The target was a DUF3892 domain-containing protein from an unclassified member of the Parcubacteria group, with the sequence: MAVRITEIAPKITPRPENVVVAHSSIQNFKWVNEQTLQTGVSSLPVMFDWIVNKKGQAFVKIGNNLPVPVFGTVAPTGQQYLRCLRNSSWSDELLELPLIIS

The starting binder was an antibody Fv with the sequences: VH: QVQLQQPGAELVKPGTSMKLSCKASGYTFTSHNIHWVKQRPGQGLEWIGMIAPESDGTKYNENFKSKATLTVDKSSSTAYMQFSSLTSEDSAVYYCVRPDSSEDPDSAYLAYWGQGTTLTVSS VL: DIVLTQSPASLAVSLGQRATISCRASESLFKNGDNFLHWYQQKPGQPPKLLIFRADELESGIPVRFSGSGSRTDFTLTINPVEADDVATYYCHQNLDLPDTFGSGTKLEIK

Predicted complex (target, then binder):
């Protein structure tokens, strides 16, 4: 079962004017399960554990581009976060996603 | 508390079409899929399919794809299953079901069942 | 489609004794750290009621005398001790692959 991450939210409740500017500030992820079409919103600790420890498959798809897989990584500060990995290089497709609208 | 309300019984003639309803309450309707399950008298359970209310996306058991159409009305928090051309083989109890989940994206299990509609197709 | 084979088809157990119900899957149900196998109880005239999810997790409100075990292809529902209220048909269910499938059921009776 693979999930497509479709929207993001920062630690602070998002507003239309607010922009997520760094991967380490993303605290919530809206997703679609590609098998069941179920949607949900999961926190960063839940998504990180599911991808890293449970080997869950997640990806981002921007427009007509090929899907880009999402992996867990650790900032120099020790903070865990998620990022896309394209052609063996970290990439920024998560930051291109729209904000979760409550 | 989560509730799925279904009519208790429906009696219809062969060859007609019919729409079964499932009214959801006690949660945000678009937050969970609705599944449909068939049970013929004295027999086991068959999964018909599911619908995602947020997108209107559907997944069907191939055995039911030509028989049933799943839809939702978000404004009334109601899921529907419409039958094409009923036969006596369609006589059964039909359940609508909302899954529950943990926080994991792949964790769903059929926790909340409607009481079922007993459909009788008889000439 | 994943086939679930339940055994026995029916079971008679004395009050206070242990009942054991088996479910075997035609393919492994283990993925992403979990087994996608669930157990339901159904009494006549009622919808199925979830007992156990993901092989061994007890649903809220279900007595601890119900337990699940097993992994991959071989799963067991255990009722210990059996009480009169446990007379029902029990089903296993998988949702790893579509279509979802159910076992054929095991009818539990009191001896």
């Amino acid at each position: 079962m693979a999930v497509r991450i479709t929207e993001i939210a920062p630690k602070i409740t998002p507003r239309p004017e607010n922009v997520v500017v760094a991967h380490s500030s993303i605290q919530n992820f809206k997703w679609v399960n590609e098998q069941t079409l179920q949607t949900g919103v999961s926190s960063l600790p839940v998504m990180f554990d599911w991808i890293v420890n449970k080997k869950g498959q997640a990806f981002v798809k921007i427009g007509n581009n090929l899907p880009v897989p999402v992996f867990g990584t650790v900032a120099p500060t020790g903070q865990q976060y998620l990022r896309c990995l394209r052609n063996s290089s970290w990439s920024d497709e998560l930051l291109e996603l729209p904000l979760i609208i409550s | 508390q989560v509730q799925l309300q279904q009519p208790g019984a429906e009696l219809v003639k062969p060859g007609t079409s019919m729409k079964l309803s499932c009214k959801a309450s006690g949660y945000t309707f678009t937050s969970h899929n609705i599944h449909w399950v068939k049970q013929r008298p004295g027999q086991g359970l068959e999964w018909i399919g599911m619908i995602a209310p947020e997108s209107d996306g559907t997944k069907y058991n191939e055995n039911f794809k030509s028989k049933a159409t799943l839809t939702v009305d978000k404004s009334s928090s109601t899921a529907y299953m419409q039958f094409s051309s009923l036969t006596s083989e369609d006589s059964a109890v039909y359940y609508c079901v909302r899954p529950d989940s943990s926080e994991d994206p792949d964790s769903a299990y059929l926790a909340y069942w409607g009481q079922g509609t007993t459909l009788t197709v008889s000439s | 489609d994943i086939v679930l084979t339940q055994s026995p088809a029916s079971l008679a157990v004395s009050l206070g004794q242990r009942a054991t119900i088996s479910c075997r899957a035609s393919e492994s149900l283990f993925k992403n750290g979990d087994n996608f196998l669930h157990w339901y109880q159904q009494k006549p005239g009622q919808p199925p009621k979830l007992l156990i999810f993901r092989a061994d997790e007890l649903e809220s409100g279900i007595p601890v005398r119900f337990s699940g075990s097993g992994s991959r292809t071989d799963f067991t529902l255990t009722i210990n001790p059996v009480e009169a209220d446990d007379v029902a048909t029990y089903y296993c269910h998988q949702n790893l692959d579509l279509p979802d499938t159910f076992g054929s059921g095991t009818k539990l009776e009191i001896k």

The site centred on a target strand running from Leu37 to Ser42, preceded by a loop carrying Gln35 and Thr36. Nearby, Val3 and Trp31 formed a hydrophobic patch with the helix residues Val46, Met47 and Trp50, bordered by Met1 and Lys54. In the starting design, the heavy chain (HC) met the strand through CDR-H1 and CDR-H2 and reached the patch through CDR-H3, while the light chain (LC) contacted target Met1 and Gln35. Binder residues are marked HC or LC and numbered sequentially along each chain. All structures and binding effects described here were predicted by computation, and none was measured experimentally.

Variant 1 changed HC proline 99 to isoleucine in CDR-H3 and was predicted to bind better than the starting design. The proline had only grazed target Gln38, whereas the isoleucine packed against it. The branched side chain probably filled space beside a residue already held by hydrogen bonds from HC Ser31 and HC Asn33. This variant became the baseline, the design on which further edits were made.

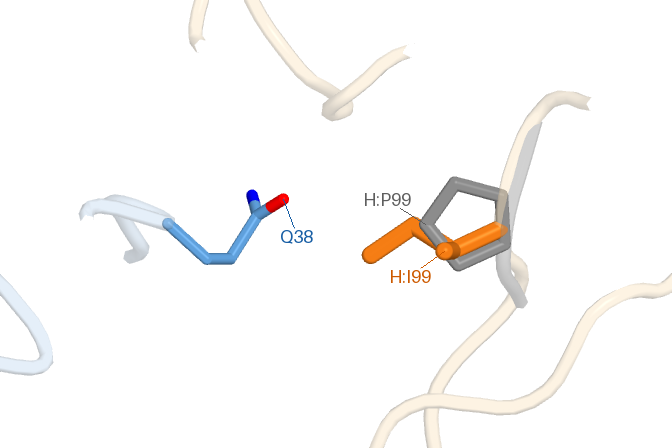
HC proline 99 to isoleucine beside target Gln38, with the old side chain in gray, the new one in orange and the target in blue. Here and below, any dashes link polar atoms that lie close in one sampled model; some don't hold up in repeat predictions, and the text doesn't count them.

Variant 2 combined HC proline 105 to glutamate, HC aspartate 106 to leucine and LC leucine 98 to alanine. Predicted affinity decreased sharply, and the edits were dropped. In the starting interface, HC Pro105 in CDR-H3 lay against target Val3, Trp31, Met47 and Trp50, HC Asp106 hydrogen-bonded to target Trp50, and LC Leu98 in CDR-L3 rested on target Gln35. The variant could not be placed reliably, so its contacts were unknown. A charge facing the hydrophobic patch was a plausible cause, but the other edits also removed interacting groups.

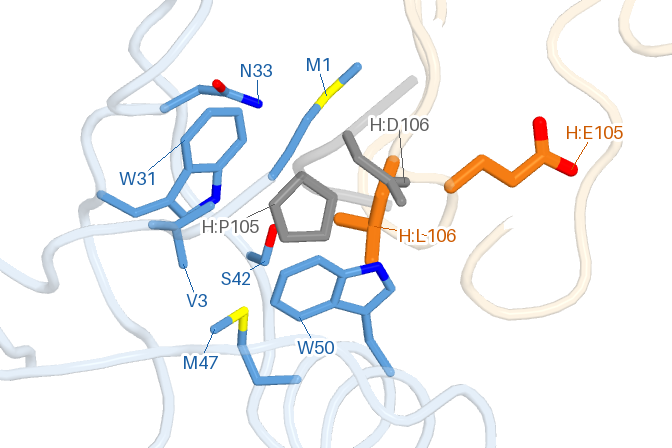
HC proline 105 to glutamate and HC aspartate 106 to leucine, overlaid on the earlier pose near target Met1, Val3, Trp31, Met47 and Trp50.

Variant 3 carried HC asparagine 33 to leucine, HC glutamate 103 to phenylalanine and LC asparagine 32 to serine. By the model, it was far less likely to bind, and the baseline stood. HC Asn33 in CDR-H1 had hydrogen-bonded to the backbone of target Thr36 and engaged target Gln38. HC Glu103 had made a backbone hydrogen bond to target Ser42, while LC Asn32 had only skimmed the surface around target Met1 and Trp50. No dependable binding arrangement emerged. Leucine cannot supply the side-chain hydrogen bond of HC Asn33, which may have contributed, although that edit was never isolated.

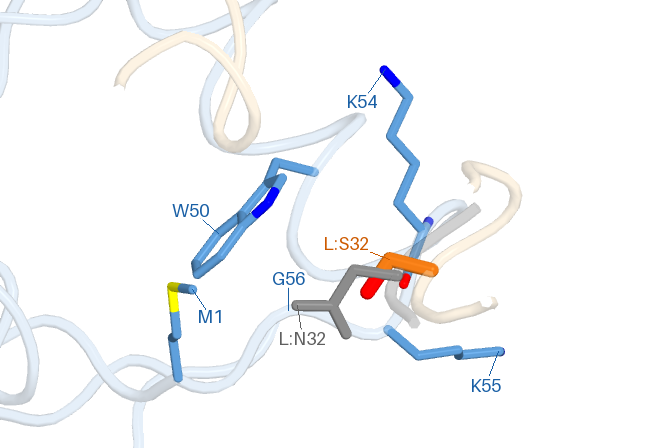
LC asparagine 32 to serine, overlaid on the earlier pose near target Met1, Trp50, Lys54, Lys55 and Gly56.

Variant 4 brought together HC aspartate 100 to alanine, LC lysine 31 to glutamate and LC leucine 96 to asparagine, and predicted affinity increased. In CDR-L1, LC Lys31 had scarcely reached target Met1, but LC Glu31 packed against it and hydrogen-bonded to its backbone. In CDR-L3, LC Asn96 gave up a backbone hydrogen bond to target Gln35 for a faint contact with target Met1. HC position 100 had no lasting contact in either form.

Elsewhere, HC Ser102 gained a backbone-to-backbone hydrogen bond with target Val41, and LC Asn32 engaged the target's Met1 backbone and Gly56. HC Glu103 lost its packing against target Val46, and HC Asp104 lost both its contact with target Trp50 and its salt bridge to target Lys54. The new backbone interactions apparently outweighed these losses, though no single edit could be credited. All three entered the baseline.

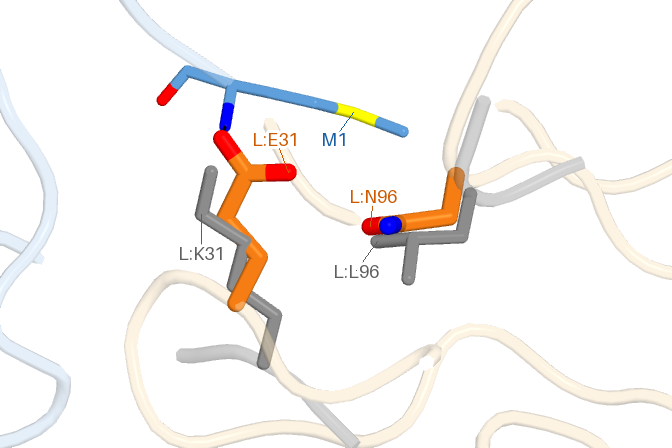
LC lysine 31 to glutamate and LC leucine 96 to asparagine, shown with target Met1.

Variant 5 changed HC isoleucine 99 to lysine and was predicted to bind much worse. The isoleucine had packed against target Gln38, and with lysine the model found no convincing complex. Since both proline and isoleucine had been accommodated, the likely problem was a long, charged side chain in a confined spot where it would have to shed water. The isoleucine was retained.

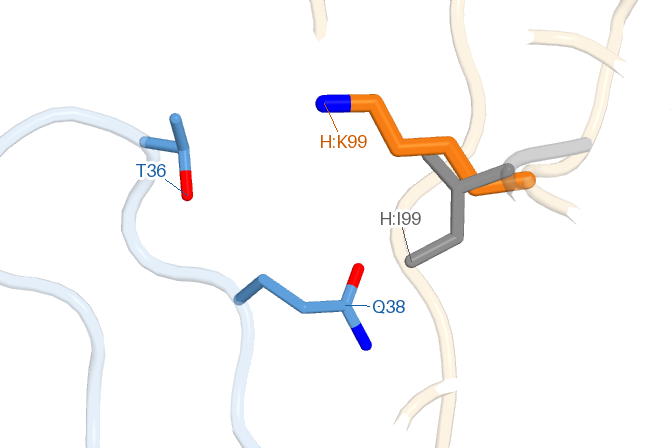
HC isoleucine 99 to lysine, shown with target Thr36 and Gln38.

Variant 6 combined HC isoleucine 99 to leucine, LC asparagine 32 to leucine and LC leucine 98 to glycine. The set was expected to hurt severely and was not kept. In the baseline, HC Ile99 lay against target Gln38, LC Asn32 bonded to the target's Met1 backbone and packed against its Trp50 and Gly56, and LC Leu98 lightly touched target Gln35. The variant's position on the target was too uncertain to assign contacts. Loss of the asparagine's amide, altered branching at HC position 99 and a more flexible CDR-L3 were all possible causes.

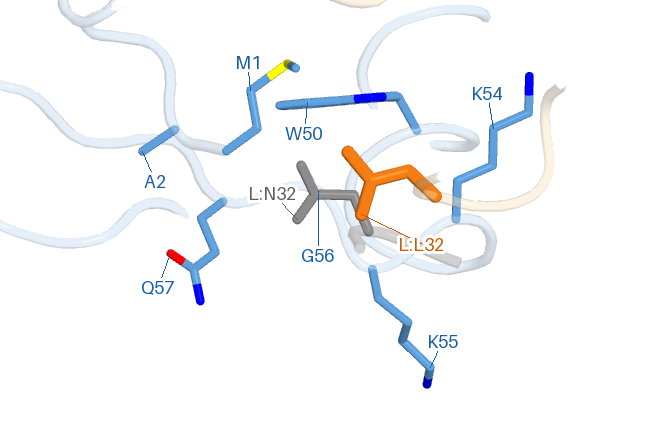
LC asparagine 32 to leucine among target residues including Met1, Trp50, Lys54 and Gly56.

Variant 7, HC glutamate 103 to histidine, left predicted affinity about the same. Both residues made the backbone hydrogen bond to target Ser42, and nearby HC Pro105 gained packing against target Met47. A contact made through the main chain plausibly explained why such different side chains served equally well. The baseline kept glutamate.

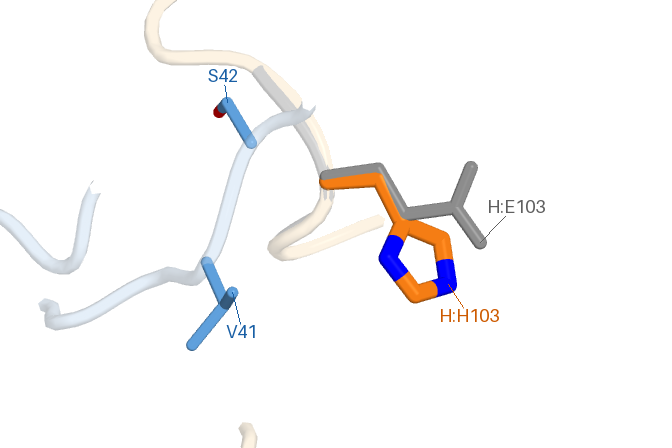
HC glutamate 103 to histidine beside target Val41 and Ser42.

Variant 8 changed LC asparagine 95 to valine in CDR-L3 and was less likely to bind, by the model. The asparagine had only a marginal contact with target Met1, and the valine had no persistent one. However, LC Asn32 lost its hold on target Met1 and Gly56, and HC Asp106 stopped packing against target Trp50. A new salt bridge from HC Asp106 to target Lys54 and packing of LC Leu98 against target Thr36 did not compensate. LC Asn95, which was retained, may have helped position the neighbouring loops.

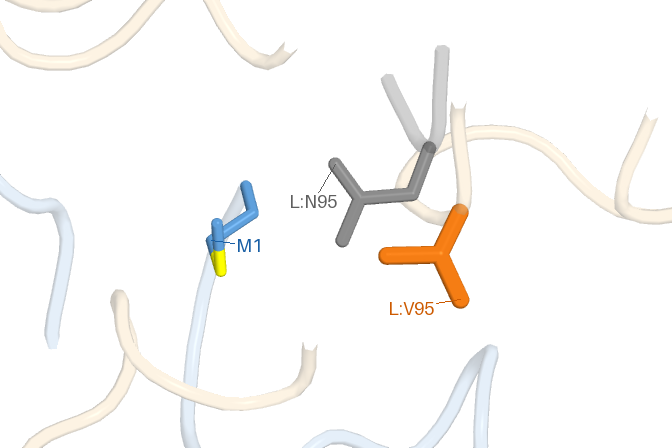
LC asparagine 95 to valine, shown with target Met1.

Variant 9 changed HC serine 31 to asparagine in CDR-H1, with no appreciable effect on predicted binding. The backbone hydrogen bond to target Gln38 persisted, and the larger side chain found no additional partner. The edit was not carried forward.

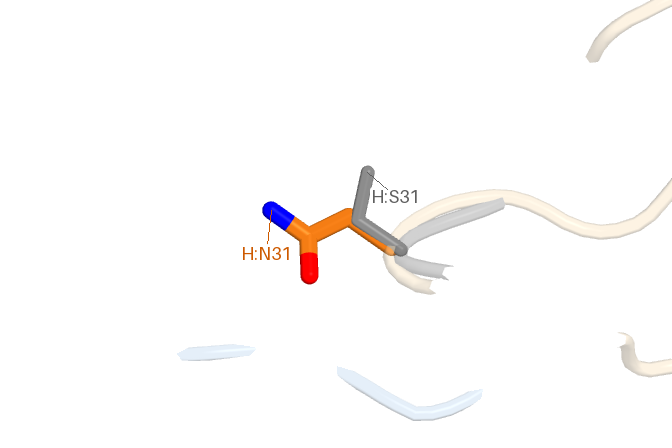
HC serine 31 to asparagine, with no target residue close enough to be drawn.

Variant 10, LC aspartate 97 to serine, was predicted to bind about as well as the baseline. Neither residue contacted the target consistently from this CDR-L3 position in the comparison. HC Asp106 lost its packing against target Trp50 at no evident cost, suggesting that this packing mattered little. The aspartate stayed.

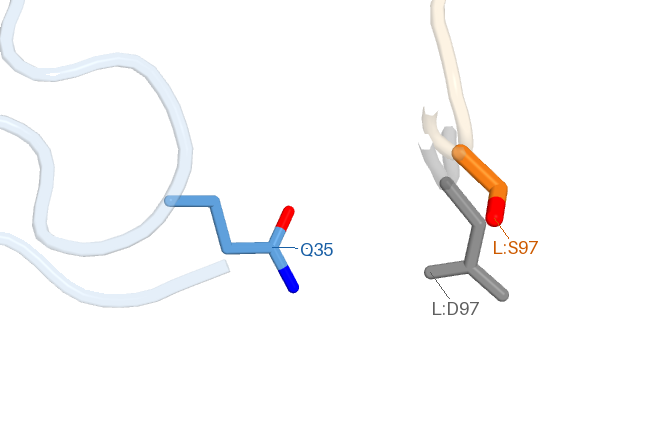
LC aspartate 97 to serine near target Gln35.

Variant 11 changed HC glycine 57 to aspartate in CDR-H2, and predicted affinity decreased. The aspartate packed against target Leu37, which the glycine had hardly reached, but HC Ser31 and HC Asn33 lost their hydrogen bonds to target Gln38, and HC Asn33 also lost its bond to target Thr36. The added side chain probably shifted the strand relative to CDR-H1, so that a local gain cost more valuable interactions. Glycine was kept.

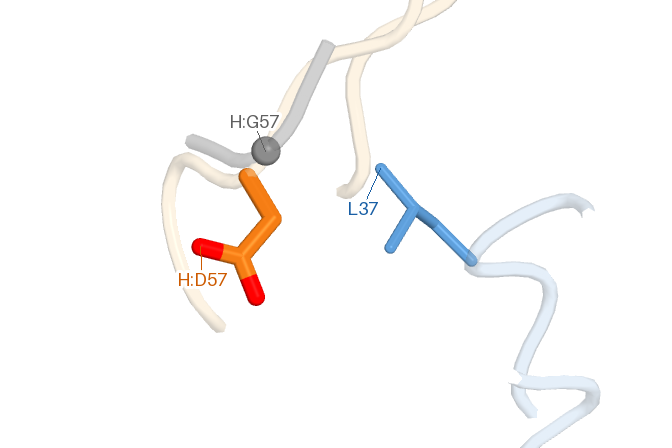
HC glycine 57 to aspartate beside target Leu37.

Variant 12, HC proline 105 to tyrosine, was predicted to bind far worse and was discarded. The proline had nestled against target Val3, Trp31 and Trp50, whereas the tyrosine merely brushed target Met1 and Lys54. HC Asp106 also lost its hydrogen bond and packing with target Trp50, and LC Asn32 exchanged contact with target Gly56 for a bond to the target's Lys55 backbone. The patch appeared to suit a compact, rigid ring and to lack room for a large aromatic one.

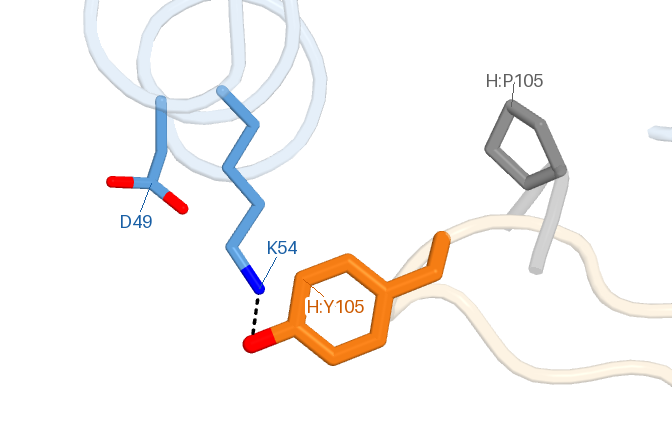
HC proline 105 to tyrosine near target Asp49 and Lys54, with the previous binder overlaid on the new pose.

Variant 13 changed HC glutamate 54 to aspartate in CDR-H2 and was expected neither to help nor to hurt. The shorter acid preserved the salt bridge with target Lys30 but lost the hydrogen bond to target Thr39, which suggested that the latter was dispensable while the charges remained paired. The baseline was unchanged.

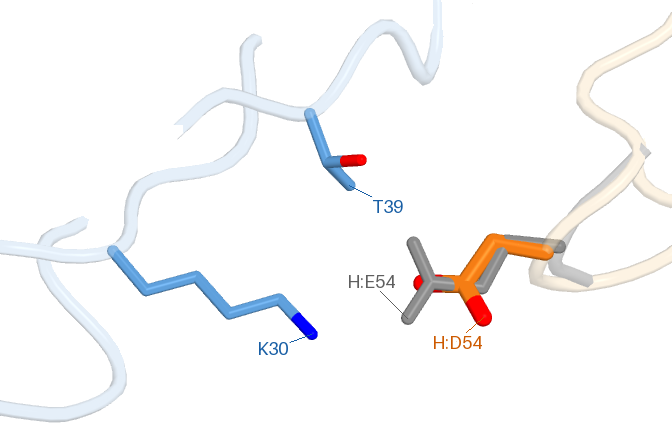
HC glutamate 54 to aspartate, shown with target Lys30 and Thr39.

Variant 14 changed HC aspartate 106 to asparagine in CDR-H3 and was more likely to bind, by the model. The asparagine kept the hydrogen bond to target Trp50, although it no longer packed against that residue. A close approach between two positive charges, LC Arg54 and target Lys54, also disappeared. Relief of that repulsion may have helped, as may the lower cost of placing a neutral amide beside a hydrophobic patch. This variant became the baseline.

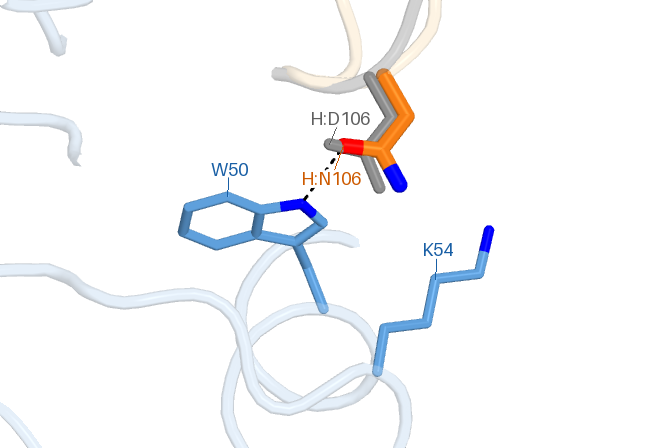
HC aspartate 106 to asparagine beside target Trp50 and Lys54.

Variant 15, HC threonine 58 to valine, made essentially no difference to predicted affinity. Both residues lay at the fringe of the interface, in glancing contact with target Leu37, so exchanging a hydroxyl for a methyl group probably altered little. The threonine remained.

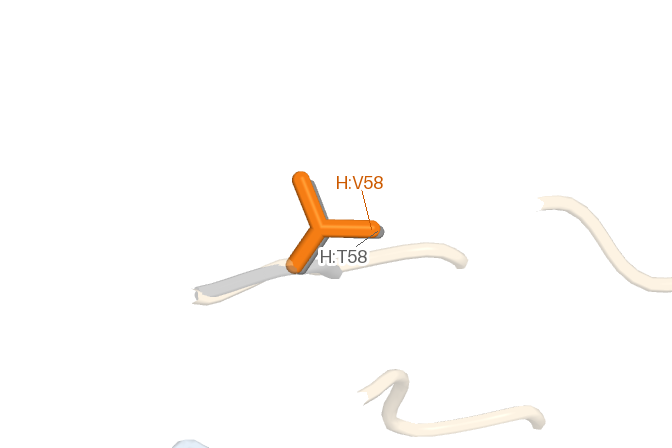
HC threonine 58 to valine, with no target residue near enough to be shown.

Variant 16 combined HC alanine 52 to arginine, LC glycine 33 to tyrosine and LC phenylalanine 36 to isoleucine. Predicted affinity decreased greatly, and none was adopted. HC Ala52 in CDR-H2 had rested on target Leu37, whereas the arginine lay against target Val32 and Thr39. In CDR-L1, LC Tyr33 packed against target Lys54 and Lys55 but lacked the glycine's backbone bond to that Lys54, and LC Ile36 lost the phenylalanine's contact with target Met1. Despite some new contacts elsewhere, the CDR-H1 hydrogen bonds to target Thr36 and Gln38 disappeared, as in variant 11. Added bulk at two small positions may have displaced the binder, but the edits' effects could not be separated.

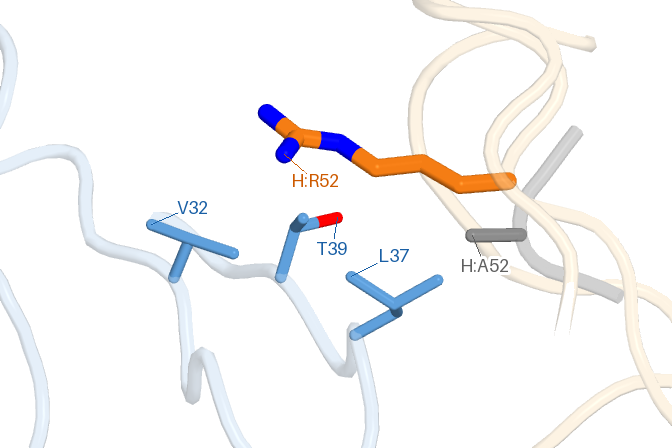
HC alanine 52 to arginine, shown with target Val32, Leu37 and Thr39.

The best design overall was variant 14, which was predicted to bind far better than the start, with a confidently modelled interface. It differed from the start by HC Ile99, HC Ala100, HC Asn106, LC Glu31 and LC Asn96, and its sequences were: VH: QVQLQQPGAELVKPGTSMKLSCKASGYTFTSHNIHWVKQRPGQGLEWIGMIAPESDGTKYNENFKSKATLTVDKSSSTAYMQFSSLTSEDSAVYYCVRIASSEDPNSAYLAYWGQGTTLTVSS VL: DIVLTQSPASLAVSLGQRATISCRASESLFENGDNFLHWYQQKPGQPPKLLIFRADELESGIPVRFSGSGSRTDFTLTINPVEADDVATYYCHQNNDLPDTFGSGTKLEIK

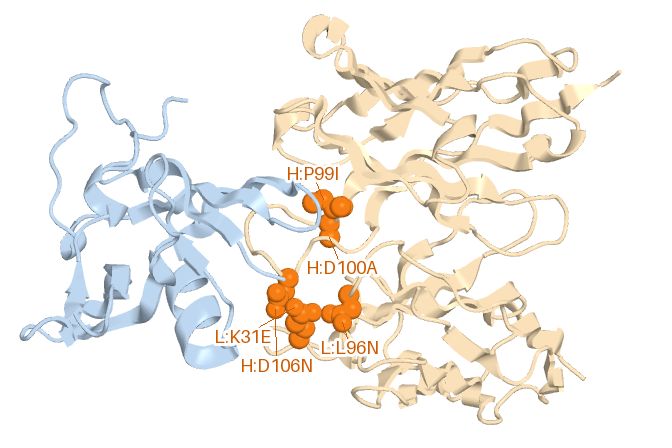
The whole final complex, with the target in pale blue, the binder in pale orange and the side chains that differ from the start as orange spheres.

Taken together, the predictions favored a binder that hydrogen-bonded along the target's Thr36 to Ser42 segment while covering the adjacent hydrophobic patch. Along the strand, they favored isoleucine at HC 99 against target Gln38, and the best design retained the amide of HC Asn33, backbone bonds from HC 31, 102 and 103, and an acid at HC 54 facing target Lys30. At the patch, they favored a compact proline at HC 105 and a neutral hydrogen-bonding residue at HC 106. Around target Met1, the preferred arrangement paired polar LC Glu31 and LC Asn32 with aromatic LC Phe36, although these positions were only edited in combinations.

The substitutions tried at HC 31, HC 58, HC 103 and LC 97 were tolerated without predicted gain. The predictions disfavored lysine at HC 99, a bulky ring at HC 105, aspartate in place of HC Gly57 and valine in place of LC Asn95. They also weighed against new packing whenever it came at the expense of the CDR-H1 hydrogen bonds to the target.